The target was a HepT-like domain-containing protein from Cyanophyceae, possibly a single domain of it, with the sequence MKIVLDQIDSIPEIASSPALASYINDFYKGCERISEVVAVTLDESLPQGKNWHQLLLNQVANTGDDRPPLWSQSLFLELDQYRKFRHLVLHTYSVDLDAKRVQELAYNLEPVFLKIKEDIVIFNAWLADASFQE

The starting design was a 78-residue minibinder with the sequence QREEDYGERSLFEYSVYLLFELFEIFFKLFKLLFKIFARRGGGGGYRRLYRSFRRFYRRFAKFFADDDFEEFFEEFLA

The two are predicted to dock like this:
């Protein structure tokens, strides 16, 4: 981790709103990717259709047949804001981004990260017990 | 609170730091899920998903100092 932070400090193109938006989107995309793995591995089902991003987030935030929710409802509401932002970014050139919105989402990353950490601790504890008993 | 005082550069650097912390947490969860997948004798469809997960996280691995990421996938996909 320290080596990664040192490399980040040396990157000369850091500190612009489009770069910040890109990292916010990657933050959410990471959440979406792990949600896909949970859905396939535990639910054996992925949503289909043009709304699949929203449906996936809903799916993993609800109790599955044999699993607890991946995301608590309070975290789901936060993640849904990031999903909407990513959708906007994909359909808008970066020059049109609202800098205030980008900064709001960036400032909110730490509270959201802490909620993710809490929810993942609970989910991992369940998953480890379930995996051990099988 | 401190992020609000530091301006845009500090906010950017902290956001990137949180992204790396997030991926470390998700990689641990992914390993637990893969253990379940391997015990169930996972089919070809699941292999495609895990390659997609590997490709996504590899885009960020250039910012990691953690060689275990690539070694994990090489052991399971070889």
């Amino acid at each position: 981790m320290k080596i990664v932070l040192d490399q980040i400090d040396s990157i000369p193109e850091i500190a612009s709103s489009p770069a910040l938006a890109s990292y916010i989107n990657d933050f959410y995309k990471g959440c979406e990717r792990i949600s896909e793995v949970v859905a396939v591995t535990l639910d054996e089902s992925l949503p289909q259709g043009k709304n699949w991003h929203q449906l996936l987030l809903n799916q993993v935030a609800n109790t599955g047949d044999d699993r607890p929710p991946l995301w608590s409802q309070s975290l789901f509401l936060e993640l849904d804001q990031y999903r909407k932002f990513r959708h906007l970014v994909l359909h808008t050139y970066s020059v049109d981004l609202d800098a205030k919105r980008v900064q709001e989402l960036a400032y909110n990353l730490e509270p959201v990260f802490l909620k993710i950490k809490e929810d993942i601790v609970i989910f991992n504890a369940w998953l480890a017990d379930a995996s051990f008993q099988e | 609170q401190r992020e609000e005082d530091y301006g845009e550069r500090s906010l950017f650097e902290y956001s990137v730091y949180l992204l790396f912390e997030l991926f470390e947490i998700f990689f641990k969860l992914f390993k637990l899920l893969f253990k379940i997948f391997a015990r169930r004798g996972g089919g070809g469809g699941y292999r495609r998903l895990y390659r997609s997960f590997r490709r996504f996280y590899r885009r960020f691995a250039k910012f990691f100092a953690d060689d275990d990421f690539e070694e994990f996938f090489e052991e399971f996909l070889a």

The site was largely helical. The binder's first helix lay along a mostly hydrophobic target surface that included Y23, F27, I34, F113 and L127, while its second helix covered the stretch from D26 to V40. All structures and outcomes below were computed, and none was confirmed by experiment. Each mutant was compared with the baseline, the best design up to that point.

## S52N

Binder S52, in the second helix, only grazed target R33. Replacing it with asparagine was predicted to be favorable for binding, and the mutant became the baseline. N52 held no steady contact with the target, although binder Y50 now packed against target V37. Any benefit was probably indirect.

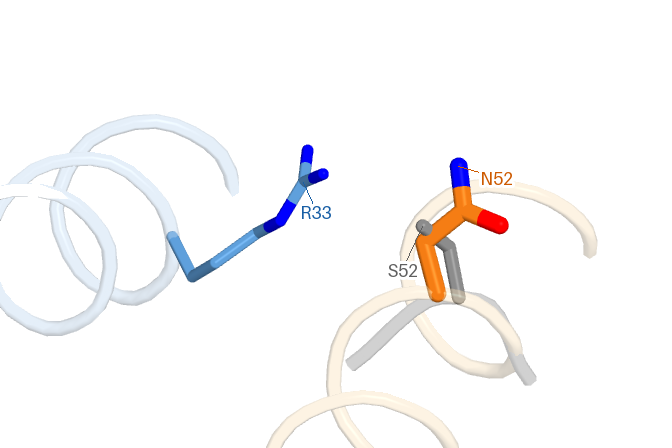
S52N beside target R33, with the old side chain in gray, the new one in orange and target residues in blue. Throughout, dashed lines are the polar contacts of just the one model drawn; the text counts only contacts that most of the models share.

## L11V

L11V shortened a first-helix side chain that rested on target L20, A106 and Y107. I would call it neutral for predicted binding, and the baseline stayed. Valine kept only the contact with Y107, suggesting that the leucine's longer reach contributed little.

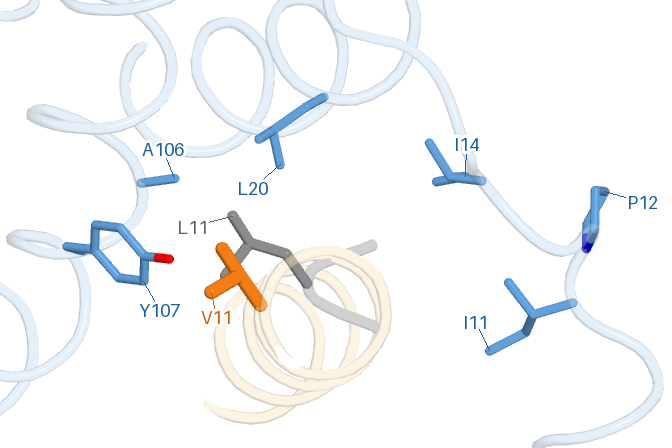
L11V with target L20, A106 and Y107.

## E3V

E3V removed a charge near the binder's N-terminus, where the glutamate had no lasting target contact. Predicted binding held, and the replacement was not kept. Valine was equally detached, and binder F53 lost its packing on target R33 at no evident cost.

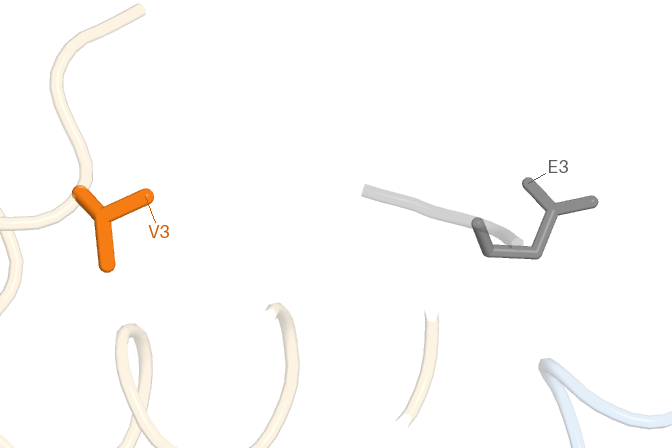
E3V, with the old binder superposed on the new pose and no target residue near enough to draw.

## E21W

Binder E21, midway along the first helix, packed against target F113. E21W was predicted to be strongly unfavorable for binding and was discarded. The mutant could not be placed on the target with confidence. Tryptophan can pair well with phenylalanine, but here its rigid rings may have needed more room than the flexible glutamate.

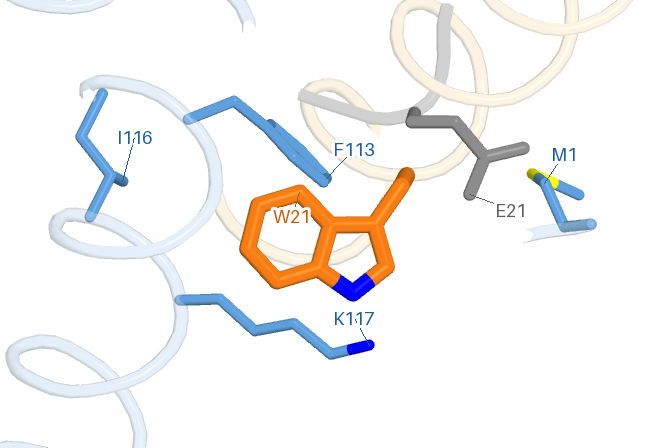
E21W superposed on the baseline pose, with target M1, F113, I116 and K117.

## L29F/L33Y

L29F/L33Y made two first-helix leucines aromatic. L29 had touched target I34 and F123, and L33 had lain among V37, V38, T41, L42 and L127. I would call the pair a heavy loser in predicted binding, and both leucines stayed. No reliable complex emerged. The rings plausibly overfilled a closely fitted surface, though neither was tested alone.

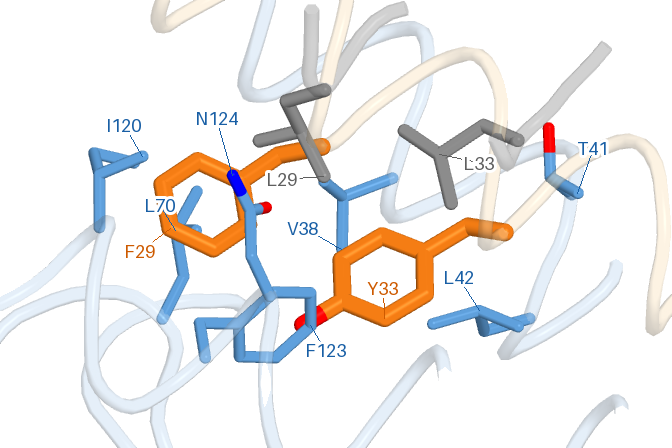
L29F/L33Y superposed on the baseline pose, with target V38, T41, L42 and F123.

## R40Y/Y57L

R40Y/Y57L altered both the binder's loop and its second helix. R40 had formed a salt bridge with target E44 and a hydrogen bond to the T41 backbone, while Y57 had bonded to the backbone of target G30. Predicted binding worsened sharply, and the pair was dropped. The binding pose became uncertain. Tyrosine lacks arginine's charge and leucine lacks a hydroxyl, so either polar loss could have been responsible.

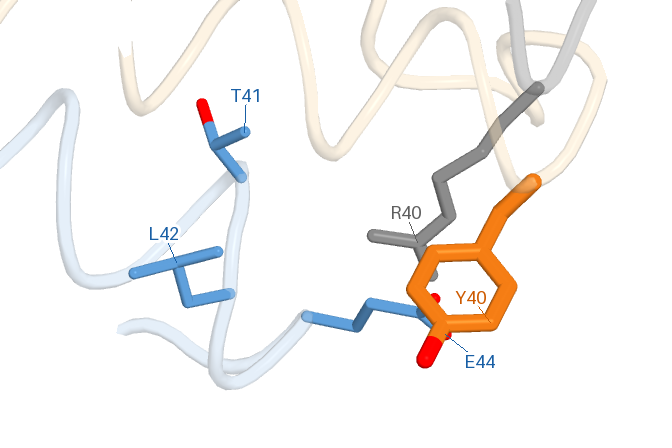
R40Y superposed on the baseline pose, with target T41, L42 and E44.

## I25W/Y50S

I25W/Y50S enlarged a first-helix residue and shrank a second-helix one. I25 had packed on target F113, K117 and I120, and Y50 had touched target V37 and hydrogen-bonded to T41. The combination was computed to be very unfavorable for binding and was set aside. It yielded no trustworthy pose, perhaps through crowding by the tryptophan, loss of the tyrosine's contacts, or both.

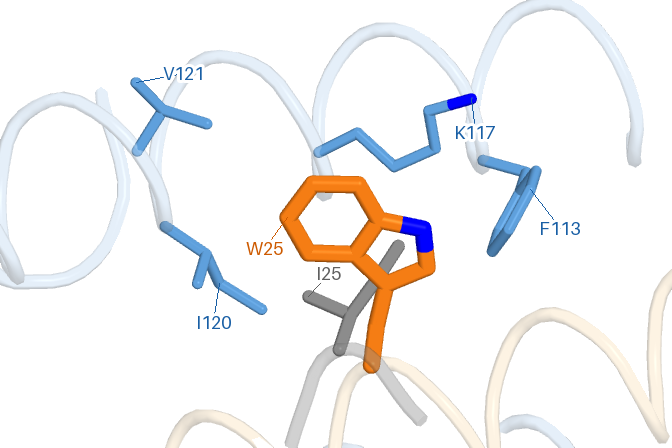
I25W with target F113, K117, I120 and V121.

## G7E/I36T

G7E/I36T changed opposite ends of the first helix. G7 had no steady partner, whereas I36 packed on target T41 and L127. I would call this mutant a winner for predicted binding, and it became the baseline.

E7 stayed clear of the target, and T36 touched target S131. Binder F23 gained packing on target F27 and G30, as did binder F37 on L42, while binder L33 and R40 lost contacts with target T41 and binder Y50 left V37. Glutamate may have steadied the helix better than glycine, or threonine may have suited the polar rim, but the two effects could not be separated.

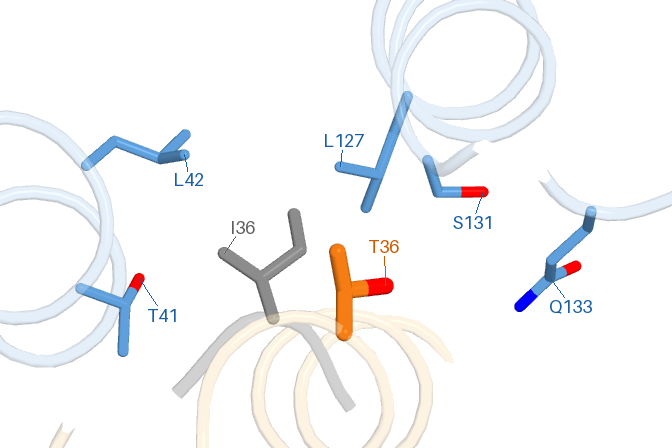
I36T with target T41, L42, L127 and S131.

## F12Y/L49N

F12Y/L49N added polarity to both helices. Binder F12 had rested on target A19, L20 and Y23, and binder L49 on target E36, V37 and V40. Predicted binding fell steeply, so neither replacement was retained. The mutant had no dependable placement. Burying a hydroxyl or amide without a hydrogen-bond partner is costly, which could have applied at either position.

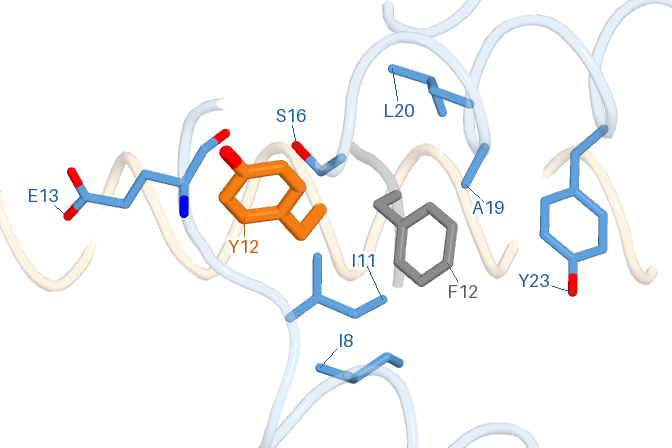
F12Y superposed on the baseline pose, with target A19, L20 and Y23.

## F26Y/F56Y

F26Y/F56Y added a hydroxyl to a ring in each helix. Binder F26 had sat among target G30, C31, I34, W71 and I116, and binder F56 against target D26, K29, G30 and R33. The pair was predicted to be unfavorable for binding and was not adopted.

The pose shifted, and Y26 lay instead on target R33, I34 and V37. Y56 hydrogen-bonded to the target D26 backbone, but binder L22 left target F113 and binder F23 left F27 and G30. The nonpolar pocket may have rejected the Y26 hydroxyl, although Y56 could also have contributed.

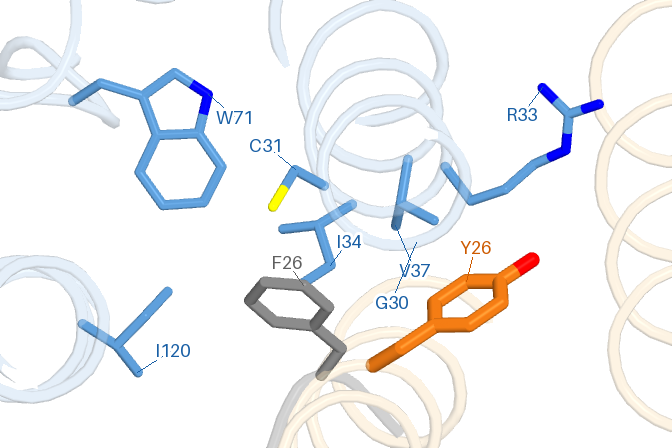
F26Y with target G30, C31, R33, I34, V37 and W71.

## L19I/I25E

L19I/I25E changed two central residues of the first helix. L19 had packed on target Y23, D26 and F27, and I25 on target K117 and I120. I would call the pair a winner in predicted binding, and it was carried forward as the baseline.

I19 kept Y23 and F27 and exchanged D26 for the nonpolar L109. E25 still packed along K117 and also formed a salt bridge with it. Binder V16 and F20 gained packing on target I8 and Y23, respectively, though binder E13 came near the like-charged target D9. Both replacements seemed better matched to their partners, and neither could be credited alone.

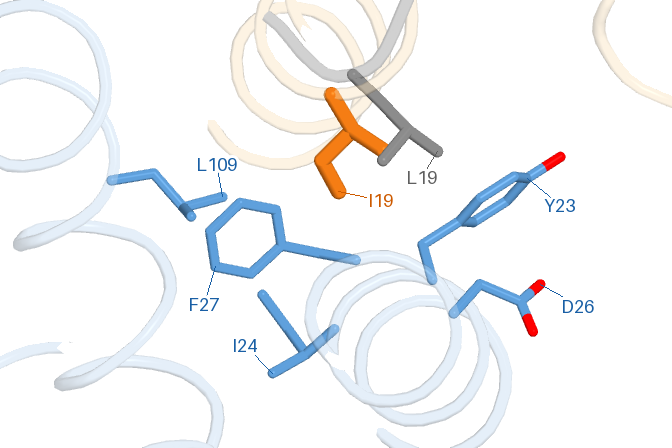
L19I with target Y23, D26, F27 and L109.

## E25D

E25D kept the charge but shortened the binder side chain that paired with and packed on target K117. Predicted binding deteriorated greatly, and glutamate stayed. No convincing pose was found. Since isoleucine had been tolerated here, a missing salt bridge seemed an incomplete explanation. Aspartate also offers less nonpolar surface and is poorer at sustaining a helix.

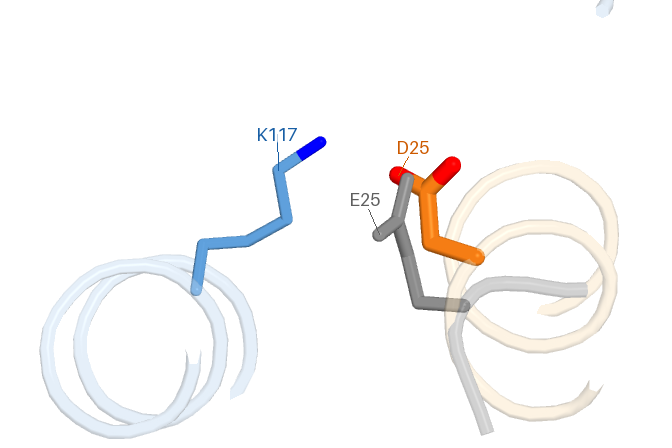
E25D superposed on the baseline pose, with target K117.

## T36R/F56Y

In T36R/F56Y, the first replacement lengthened a binder residue that by now only brushed target L127 and S131. The second altered the ring lying on target D26, K29, G30 and R33. The mutant was predicted to be highly unfavorable for binding and was rejected.

R36 merely skimmed target L42 and the C-terminal region, and Y56 retained only K29 and G30. Packing also rearranged farther away, with binder I19 losing target L109 and binder F20 exchanging V4 and Y23 for I3. F56Y had now appeared in two poorer mutants, which cast suspicion on it without isolating its effect.

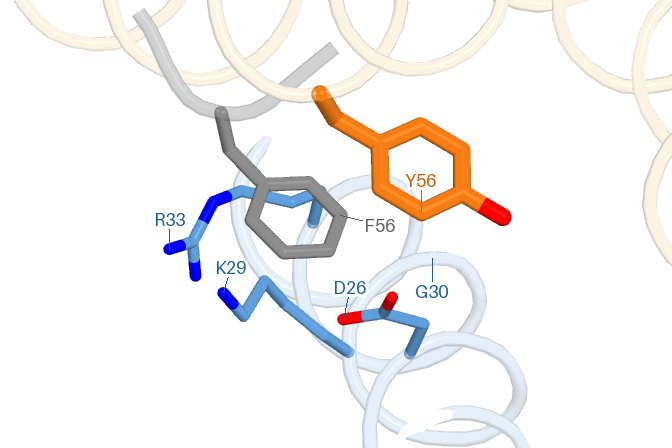
F56Y with target D26, K29, G30 and R33.

## E4P

E4P put a proline near the start of the binder, where glutamate had no persistent target contact. I would call it neutral for modelled binding, and it was not kept. P4 just reached target E13, and binder F63 lost its contact with target Q7. Proline is often tolerated in a helix's first turn, which may explain the result.

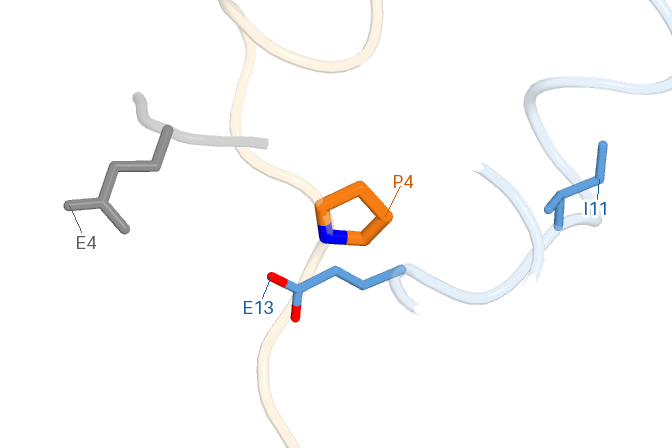
E4P near target I11 and E13, with the old binder superposed on the new pose.

## G44R/G45R

G44R/G45R replaced two glycines at the start of the binder's second helix, neither in steady contact with the target. Predicted binding was essentially unchanged, as was the baseline. Binder R44 found no partner, while R45 formed a salt bridge with target E44. That peripheral bridge may have been worth little because water competes for exposed charges.

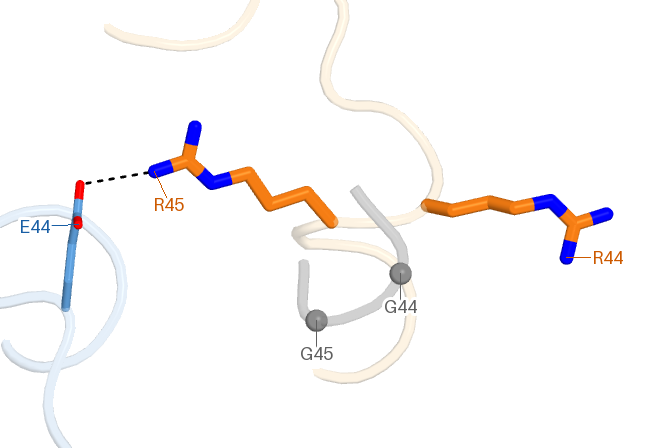
G44R/G45R with target E44.

## L18I

Binder L18, in the first helix, packed on target L109, E110 and F113. Its isomeric replacement, L18I, was predicted to be very unfavorable for binding, and leucine was retained. I18 made only glancing contact with E110. Binder L32 gained target N124, but the salt bridge from binder E25 to target K117 vanished, along with packing by binder F23 and Y46. Branching closer to the backbone probably kept isoleucine from filling the same space and unsettled the wider interface.

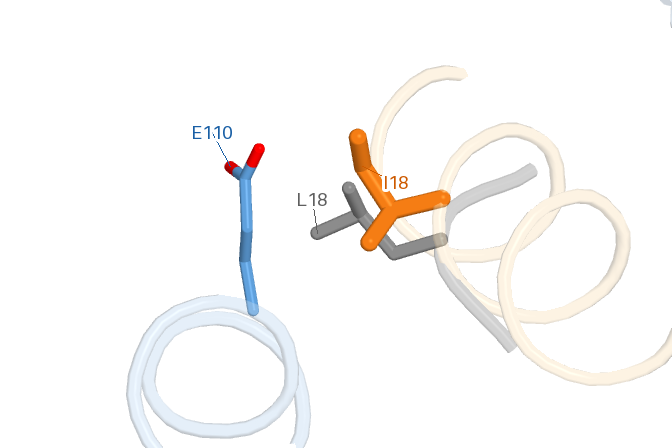
L18I with target E110, the old binder superposed on the new pose.

## G44R/R55G

G44R/R55G changed two second-helix residues, neither of which steadily touched the target. I would call it a decided loser for predicted binding, and it was discarded.

The new residues also lacked contacts. Elsewhere, binder E25 lost its bridge to target K117, F56 and Y57 lost packing on target D26 and R33, respectively, and binder R59 approached the like-charged target K29. Because G44R had been tolerated alongside G45R, the likelier cause was a mid-helix glycine weakening the binder's fold.

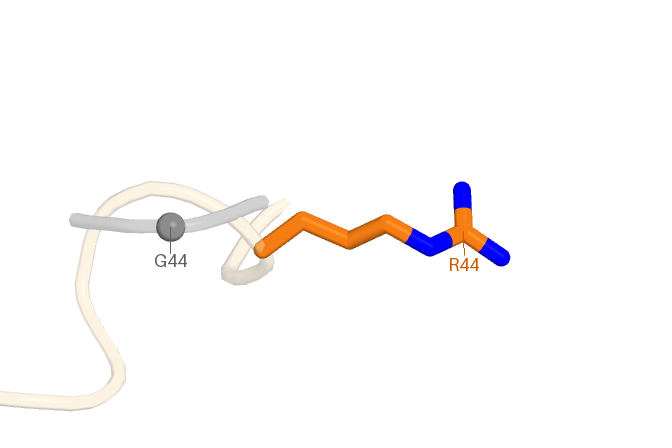
G44R, with the old binder superposed on the new pose and no target residue within drawing distance.

## L11P

L11P introduced proline into the first helix where leucine touched target Q103, A106 and Y107. Predicted binding worsened drastically, and the replacement was dropped. The complex could not be modelled with confidence. Valine had been tolerated here despite its reduced packing, so the likely problem was proline's disruption of the helical backbone.

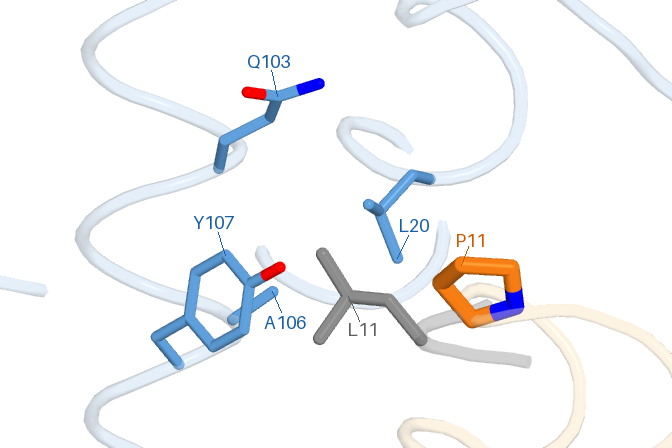
L11P superposed on the baseline pose, with target L20, Q103, A106 and Y107.

## What the predictions favored

The best design carried G7E/L19I/I25E/I36T/S52N. It had a confidently modelled interface and was predicted to bind far better than the starting design. Its sequence was QREEDYEERSLFEYSVYLIFELFEEFFKLFKLLFKTFARRGGGGGYRRLYRNFRRFYRRFAKFFADDDFEEFFEEFLA

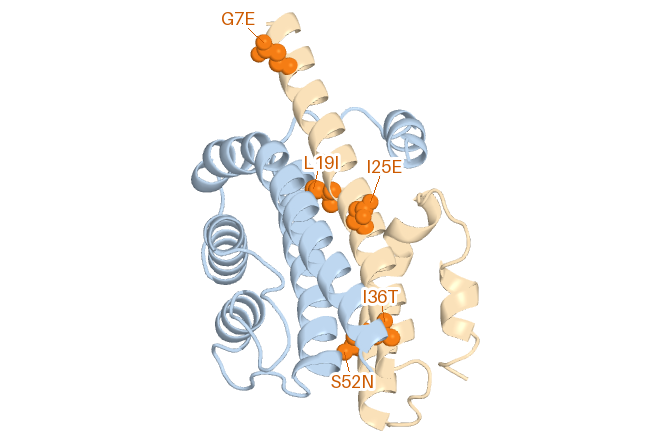
The final complex, with the target in pale blue, the binder in pale orange and the changed side chains as orange spheres.

The predictions favored a closely fitted nonpolar face on the binder's first helix. The clearest requirement was leucine at 18, against target L109, E110 and F113. The face also included F12 on target A19, L20 and Y23, I19 and L22 on target F27, F26 in the pocket by target C31 and W71, and L29 and L33 along target I34 to L42. On the second helix, L49, F53 and F56 covered the target from D26 to V40. Many of these preferences rested on paired replacements or on contacts alone.

Polar side chains were favored where they had suitable partners: glutamate rather than aspartate at binder position 25 for target K117, Y57 for the target G30 backbone, and R59 for target D26, although the last was never varied. Positions 3, 4, 44 and 45 tolerated the replacements tried, apart from G44R when paired with R55G, and position 11 accepted valine.

The predictions argued against tryptophan at 21 and proline at 11. Less conclusively, they disfavored larger rings at 25, 29 and 33, added polarity at 12, 26, 49 and 56, and glycine in the middle of the second helix.